# Replacements in a nanobody against a Prevotellaceae SprT-like domain-containing protein

Target, the SprT-like domain-containing protein (possibly one domain of it): MSNFLPSSAAIKQMLLKIYTCKEPFELYVVDRKFKRRLGTYFVEKQKINIYAKGMDGHIIMEVAIHEYAHHIHHTEQYTWDVRRKDRSHGEKFWRIYSALMAKAICKDIFKDDLICDIITQ

Starting nanobody binder, numbered sequentially along the chain: EVQLVESGGGLVQPGRSLTLSCAASGFTIERALAGWYRQAPGKQRELVAAIIGDVIYYADSVKGRFTISRDNAKNSIYLQMNSLRPEDTALYYCAIYLLVGVYGLVNGKHLYWGQGTQVTVSS

All structures and binding changes were computed predictions, not measurements.

## Variant 1: tyrosine 97 to lysine

Lysine replaced the binder's Tyr97, a CDR3 residue hydrogen-bonded to target Glu62. No net effect on binding was predicted, so the starting design remained the baseline, the best design so far. Lys97 formed a salt bridge with Glu62, apparently exchanging one polar interaction for another of similar worth.

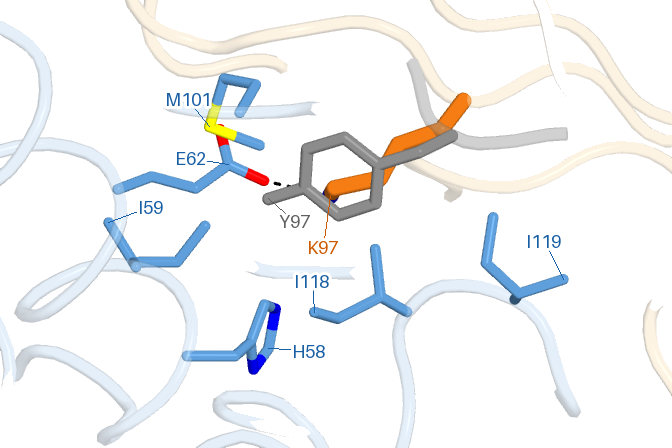
Tyrosine 97 (gray) to lysine (orange), with target residues in blue, including Glu62 and Met101. Throughout, dashed lines are the polar contacts of just the one model drawn; the text follows the consensus of the predictions, so the two can differ.

## Variant 2: aspartate 54 to tryptophan, leucine 98 to histidine, valine 100 to tyrosine

Binder Asp54 had formed a salt bridge with target Arg95, Leu98 had no steady partner, and Val100 had touched target Ile59 and Glu62. The triple form was predicted to perform worse than the baseline. It could not be placed confidently; lost charge pairing or added bulk may have been responsible.

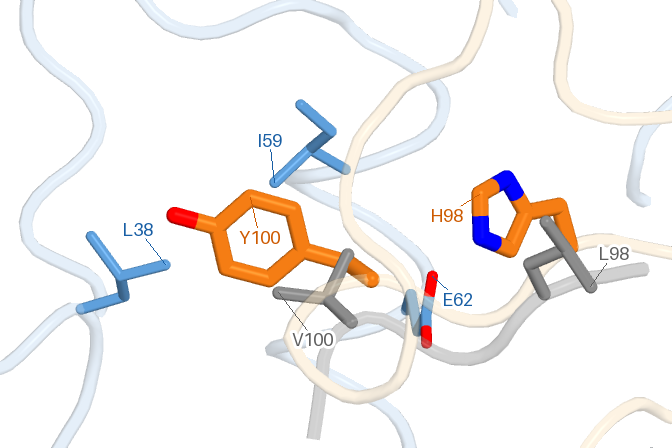
Valine 100 to tyrosine and leucine 98 to histidine, with target Leu38, Ile59 and Glu62.

## Variant 3: valine 106 to leucine

Leucine lengthened the side chain at binder Val106, which made no steady target contact. Next to the baseline, this variant bound better in the model and was carried forward. Leu106 also lacked a steady partner, and binder Leu99 lost contact with target Glu62, so the contacts did not explain the gain.

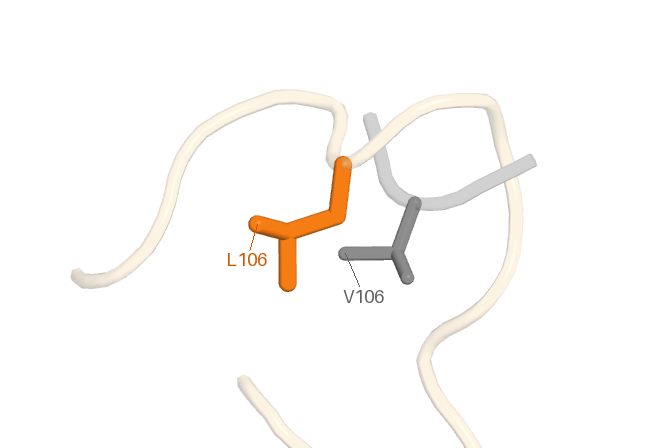
Valine 106 to leucine, with no target residue near enough to draw.

## Variant 4: leucine 99 to histidine

Histidine replaced binder Leu99, which lay against target Trp94, Tyr97 and Met101. A large predicted impairment followed, with no reliable pose. In this setting, the hydrophobic patch probably suited leucine better than a polar ring.

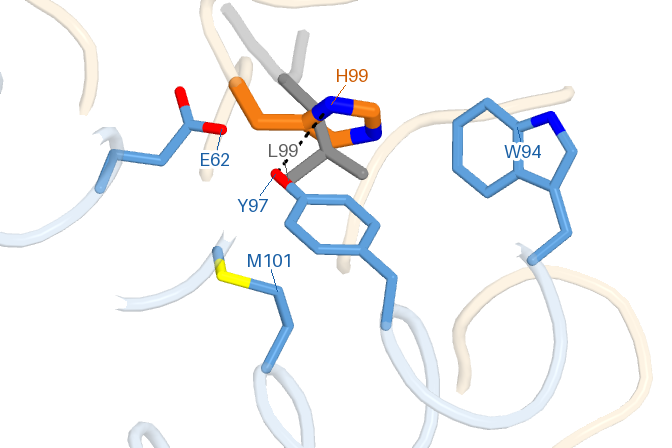
Leucine 99 to histidine, with target Trp94, Tyr97 and Met101.

## Variant 5: tyrosine 57 to glutamate, leucine 105 to isoleucine, histidine 110 to isoleucine

Binder Tyr57 had grazed target Cys106, Leu105 had touched target Leu38, and His110 had no steady contact. This form performed far worse than the baseline in the predictions. Its placement was uncertain, and no single replacement could be blamed.

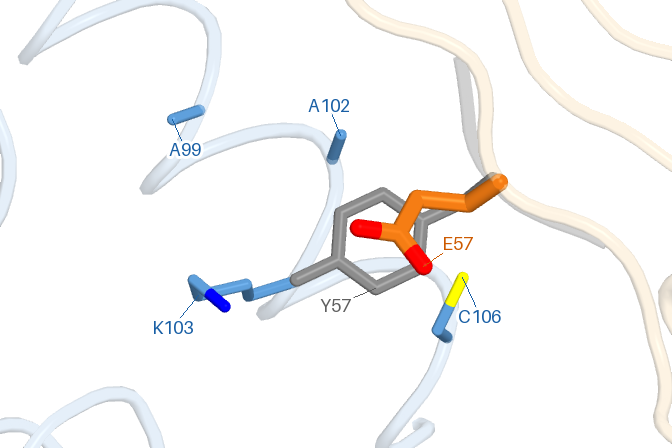
Tyrosine 57 to glutamate, with target Ala99, Lys103 and Cys106.

## Variant 6: valine 100 to alanine

Binder Val100, resting on target Glu62, was shortened to alanine. The variant was predicted to bind worse than the baseline. Ala100 made a backbone hydrogen bond to Glu62, and binder Leu99 regained contact there, but these apparently did not repay the lost valine packing.

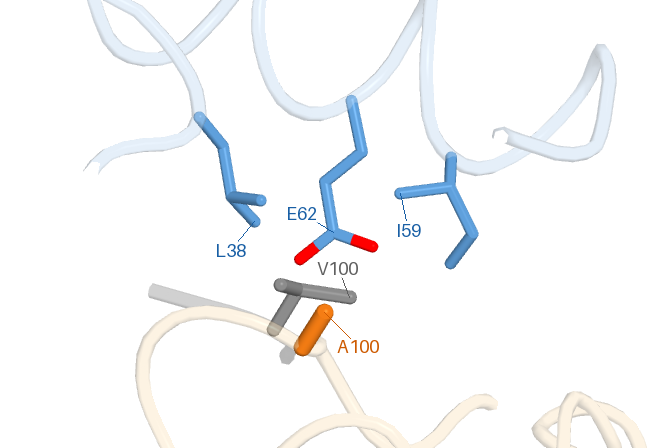
Valine 100 to alanine, with target Leu38, Ile59 and Glu62.

## Variant 7: valine 100 to histidine

The same valine beside target Glu62 became histidine. The computed result was impaired binding. Yet His100 touched target Leu38 and Glu62, and both its backbone and that of binder Gly101 hydrogen-bonded to Glu62. The added contacts left the loss unexplained, although partly burying a polar ring may have carried a cost.

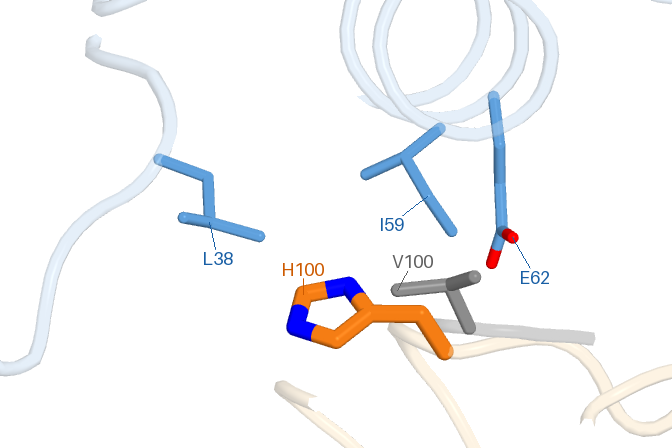
Valine 100 to histidine, with target Leu38, Ile59 and Glu62.

## Variant 8: isoleucine 52 to serine

Serine replaced binder Ile52, which packed from CDR2 against target Trp94 and Ser98. Its predicted performance fell below the baseline. No dependable pose emerged, but a small polar side chain would probably cover the tryptophan poorly.

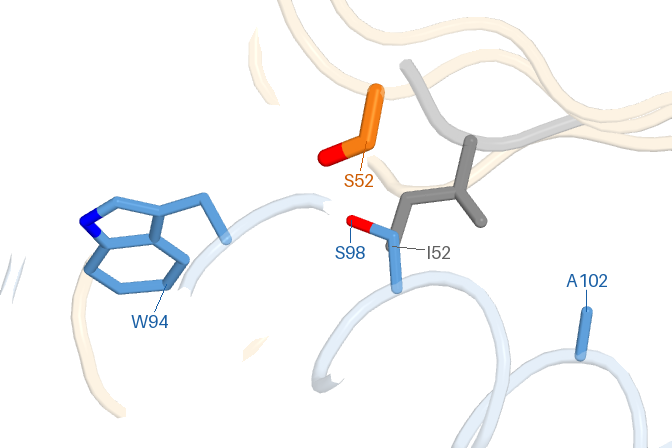
Isoleucine 52 to serine, with target Trp94, Ser98 and Ala102.

## Variant 9: glycine 53 to tryptophan, tyrosine 97 to serine, valine 100 to asparagine

Binder Gly53 had brushed target Trp94, while binder Tyr97 and Val100 had engaged target Glu62. Next to the baseline, modelled binding was far worse, with no settled pose. Crowding at position 53 and lost packing around Glu62 were plausible but inseparable causes.

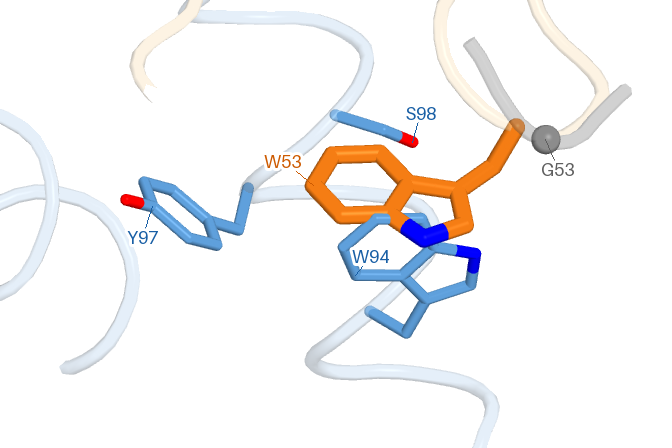
Glycine 53 to tryptophan, overlaid on the earlier pose, with target Trp94, Tyr97 and Ser98.

## Variant 10: histidine 110 to arginine

Arginine replaced binder His110, which lacked a steady partner. Predicted binding hardly changed, and the baseline stood. Arg110 formed a salt bridge with target Glu62, and binder Ile52 reached target Met101. The cost of stripping water from the charges may have offset their attraction.

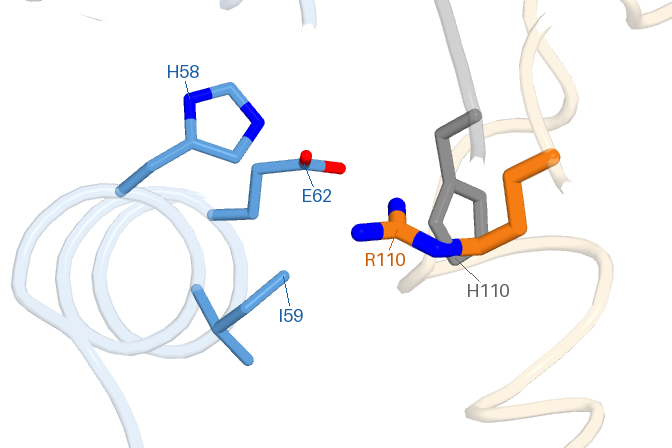
Histidine 110 to arginine, with target His58, Ile59 and Glu62.

## Variant 11: tyrosine 97 to lysine, valine 100 to alanine

Both replaced binder residues had contacted target Glu62. The double form was predicted to perform far worse than the baseline and could not be positioned reliably. Separately, lysine had been neutral in the starting design and alanine plainly harmful; together they may have removed too much packing around the glutamate.

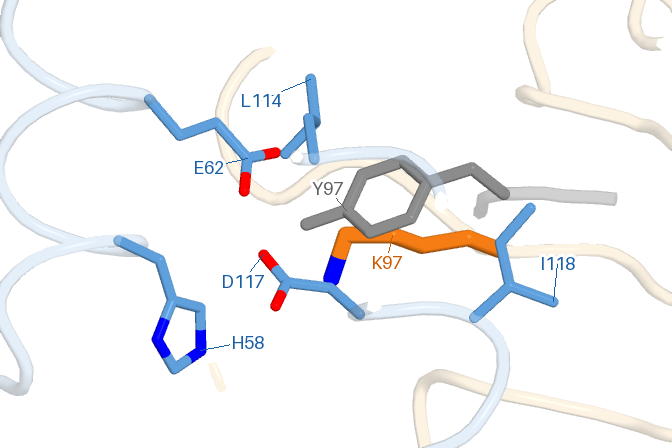
Tyrosine 97 to lysine, with target His58, Glu62 and Asp117.

## Variant 12: tyrosine 57 to asparagine, leucine 99 to histidine, valine 100 to alanine

Binder Tyr57 had grazed target Cys106, Leu99 had covered target Trp94, Tyr97 and Met101, and Val100 had touched target Glu62. The variant bound far better than the baseline in the model, and all three replacements were carried forward.

The binder adopted a different pose. Asn57 hydrogen-bonded to target Ser98 and the backbone of target Arg95. His99 packed against and hydrogen-bonded to target Tyr97, while Ala100 touched target Ile59 and bonded through its backbone to Glu62. Since His99 and Ala100 had each been harmful alone, the new pose probably gave them more suitable surroundings. Asn57 was never tested alone, so the credit belonged to the combination.

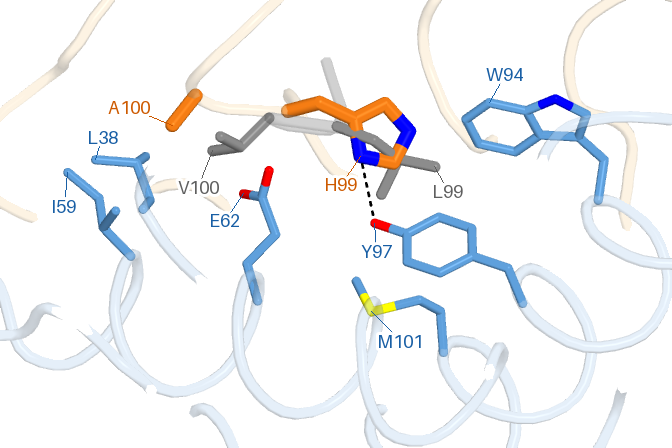
Leucine 99 to histidine and valine 100 to alanine, with target Ile59, Glu62 and Tyr97.

## Variant 13: histidine 99 to proline, histidine 110 to lysine, leucine 111 to valine

Binder His99, His110 and Leu111 had contacted target Tyr97, His58 and Ile105, respectively. Replacing them brought a large predicted impairment and no trustworthy pose. Proline cannot reproduce histidine's side-chain hydrogen bond, and valine has less reach than leucine, but any of the three could have contributed.

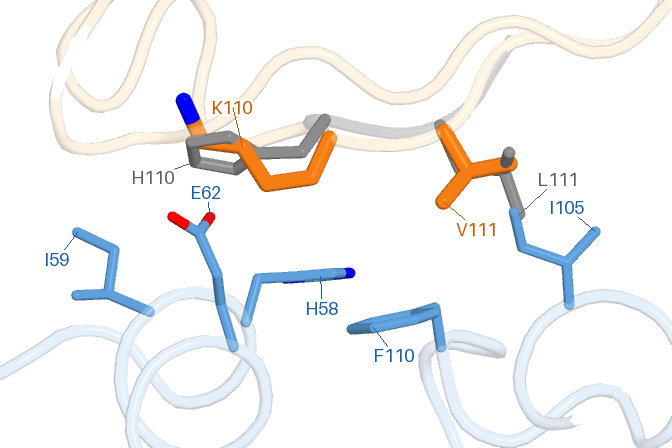
Leucine 111 to valine and histidine 110 to lysine, overlaid on the earlier pose, with target His58 and Ile105.

## Variant 14: isoleucine 52 to tyrosine, asparagine 57 to tyrosine

Binder Ile52 had lain against target Trp94 and Tyr97, and Asn57 had bonded to target Arg95 and Ser98. The double-tyrosine form was predicted to outperform the baseline and took its place.

Tyr52 kept both aromatic partners and added Ser98. The restored Tyr57 rested on target Ala99 and hydrogen-bonded to target Lys103. Binder framework residues Tyr37 and Arg45 gained hydrogen bonds to the target backbone at Ala102 and Cys106, respectively. This broader hold on the helix apparently outweighed the contacts lost by binder Ile56 with Arg95 and by binder Ala100 with Ile59 and Glu62.

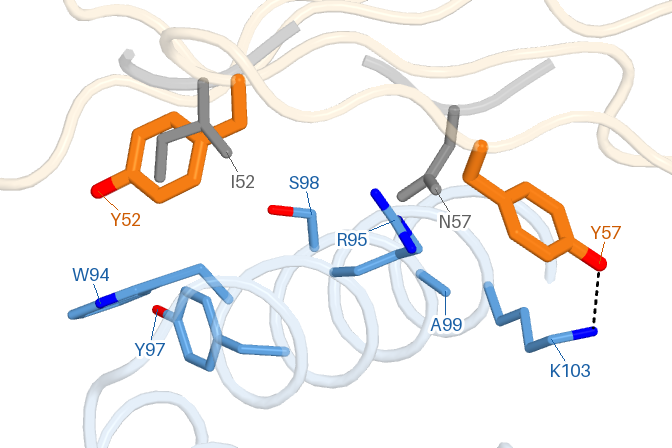
Isoleucine 52 and asparagine 57 to tyrosine, with target Trp94, Tyr97, Ser98, Ala99 and Lys103.

## Variant 15: tyrosine 57 to methionine

Methionine replaced binder Tyr57, the partner of target Ala99 and Lys103. The variant was predicted to bind about as well as the baseline, which was retained. Met57 touched target Ser98 and Ala99, binder Ala100 regained target Ile59, and binder Leu47 lost target Lys103 and Cys106. The tyrosine's hydrogen bond thus seemed dispensable.

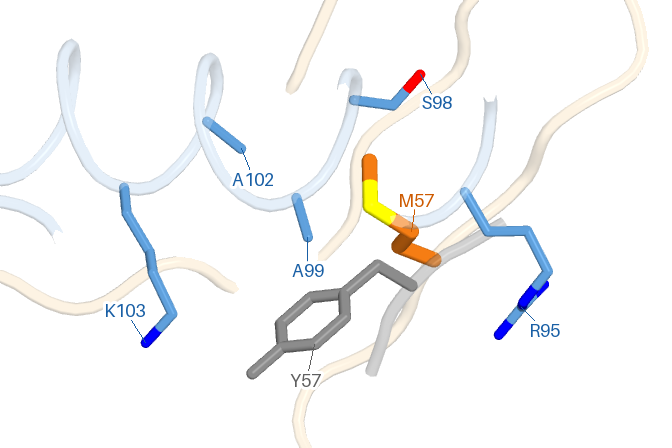
Tyrosine 57 to methionine, with target Ser98, Ala99 and Lys103.

## Variant 16: leucine 111 to phenylalanine

Phenylalanine replaced binder Leu111, which sat against target Ile105. Severe impairment followed in the model, without a confident placement. Both side chains are hydrophobic, so the larger, rigid ring probably fitted poorly.

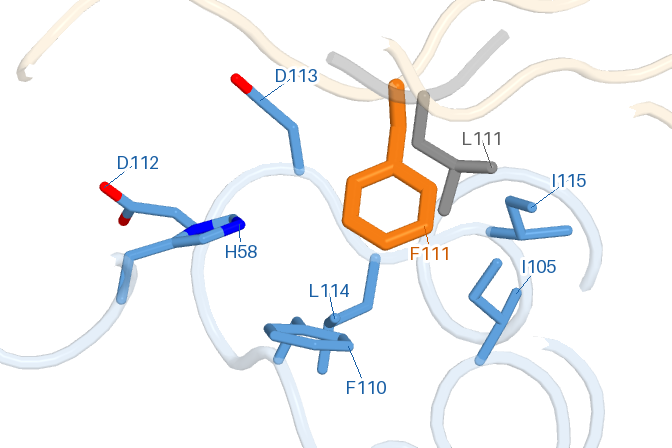
Leucine 111 to phenylalanine, with target His58, Ile105 and Phe110.

## Variant 17: leucine 33 to isoleucine, tyrosine 97 to asparagine

Binder Leu33, in CDR1, had touched target Ser98 and Met101. Binder Tyr97 had hydrogen-bonded to target Glu62 and packed against it, Met101, Ile105 and Phe110. This form's predicted performance fell far below the baseline, and its pose was unresolved. Losing the ring was a likely cause, though altered branching at position 33 could also have mattered.

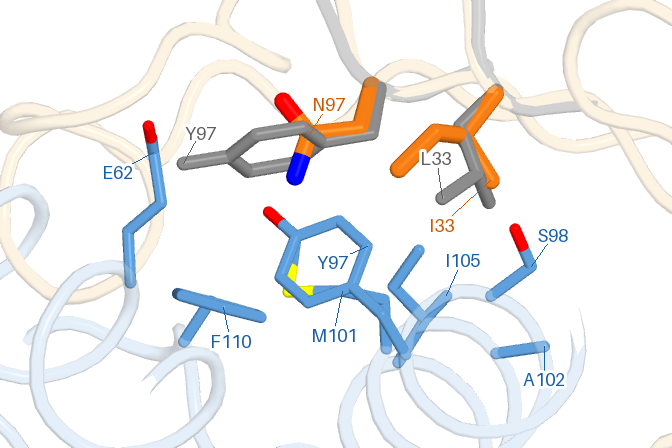
Tyrosine 97 to asparagine and leucine 33 to isoleucine, overlaid on the earlier pose, with target Glu62, Met101 and Ile105.

## Variant 18: alanine 50 to arginine

Arginine replaced binder Ala50, which only just reached target Ala102. Next to the baseline, the variant was expected to bind far worse. No reliable pose emerged; a long, charged side chain probably lacked room against the helix.

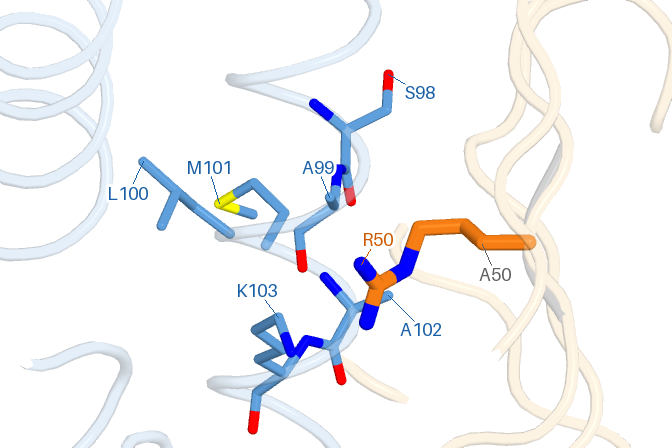
Alanine 50 to arginine, overlaid on the earlier pose, with target Ser98, Ala99 and Ala102.

## The final design

Variant 14 was the best overall, with far better predicted binding than the start and a moderately confident interface. It carried isoleucine 52 to tyrosine, leucine 99 to histidine, valine 100 to alanine and valine 106 to leucine.

Final sequence: EVQLVESGGGLVQPGRSLTLSCAASGFTIERALAGWYRQAPGKQRELVAAIYGDVIYYADSVKGRFTISRDNAKNSIYLQMNSLRPEDTALYYCAIYLHAGVYGLLNGKHLYWGQGTQVTVSS

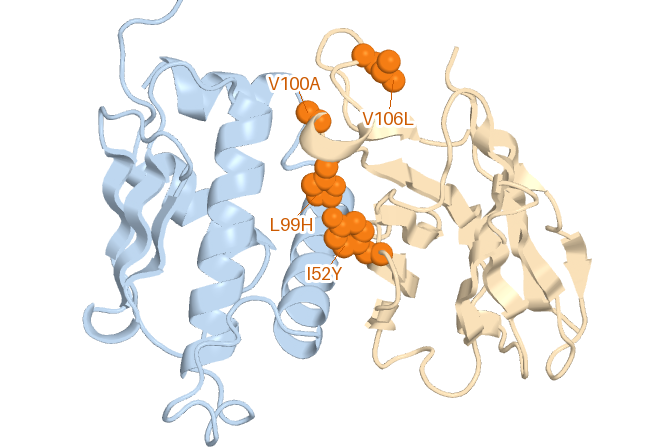
The final complex, with the target pale blue, the binder pale orange and side chains differing from the start as orange spheres.

## What the target wanted from a binder

The predictions favored covering the target's helical surface from Trp94 to Cys106 while engaging Glu62. On the binder, this meant a large side chain such as tyrosine at 52 against target Trp94, and tyrosine at 97 to combine hydrophobic packing with a hydrogen bond to Glu62. Leucines at 33 and 111 and framework residues Tyr37, Arg45, Leu47 and Trp113 extended the interface, while position 57 accepted tyrosine or methionine. His99 and Ala100 were favored only in a combination that changed the pose, and Leu106 helped for no evident reason.

The predictions argued against added bulk at binder positions 50 and 111, serine at 52 and, less certainly, small polar residues at 97. New salt bridges to Glu62 brought no predicted gain.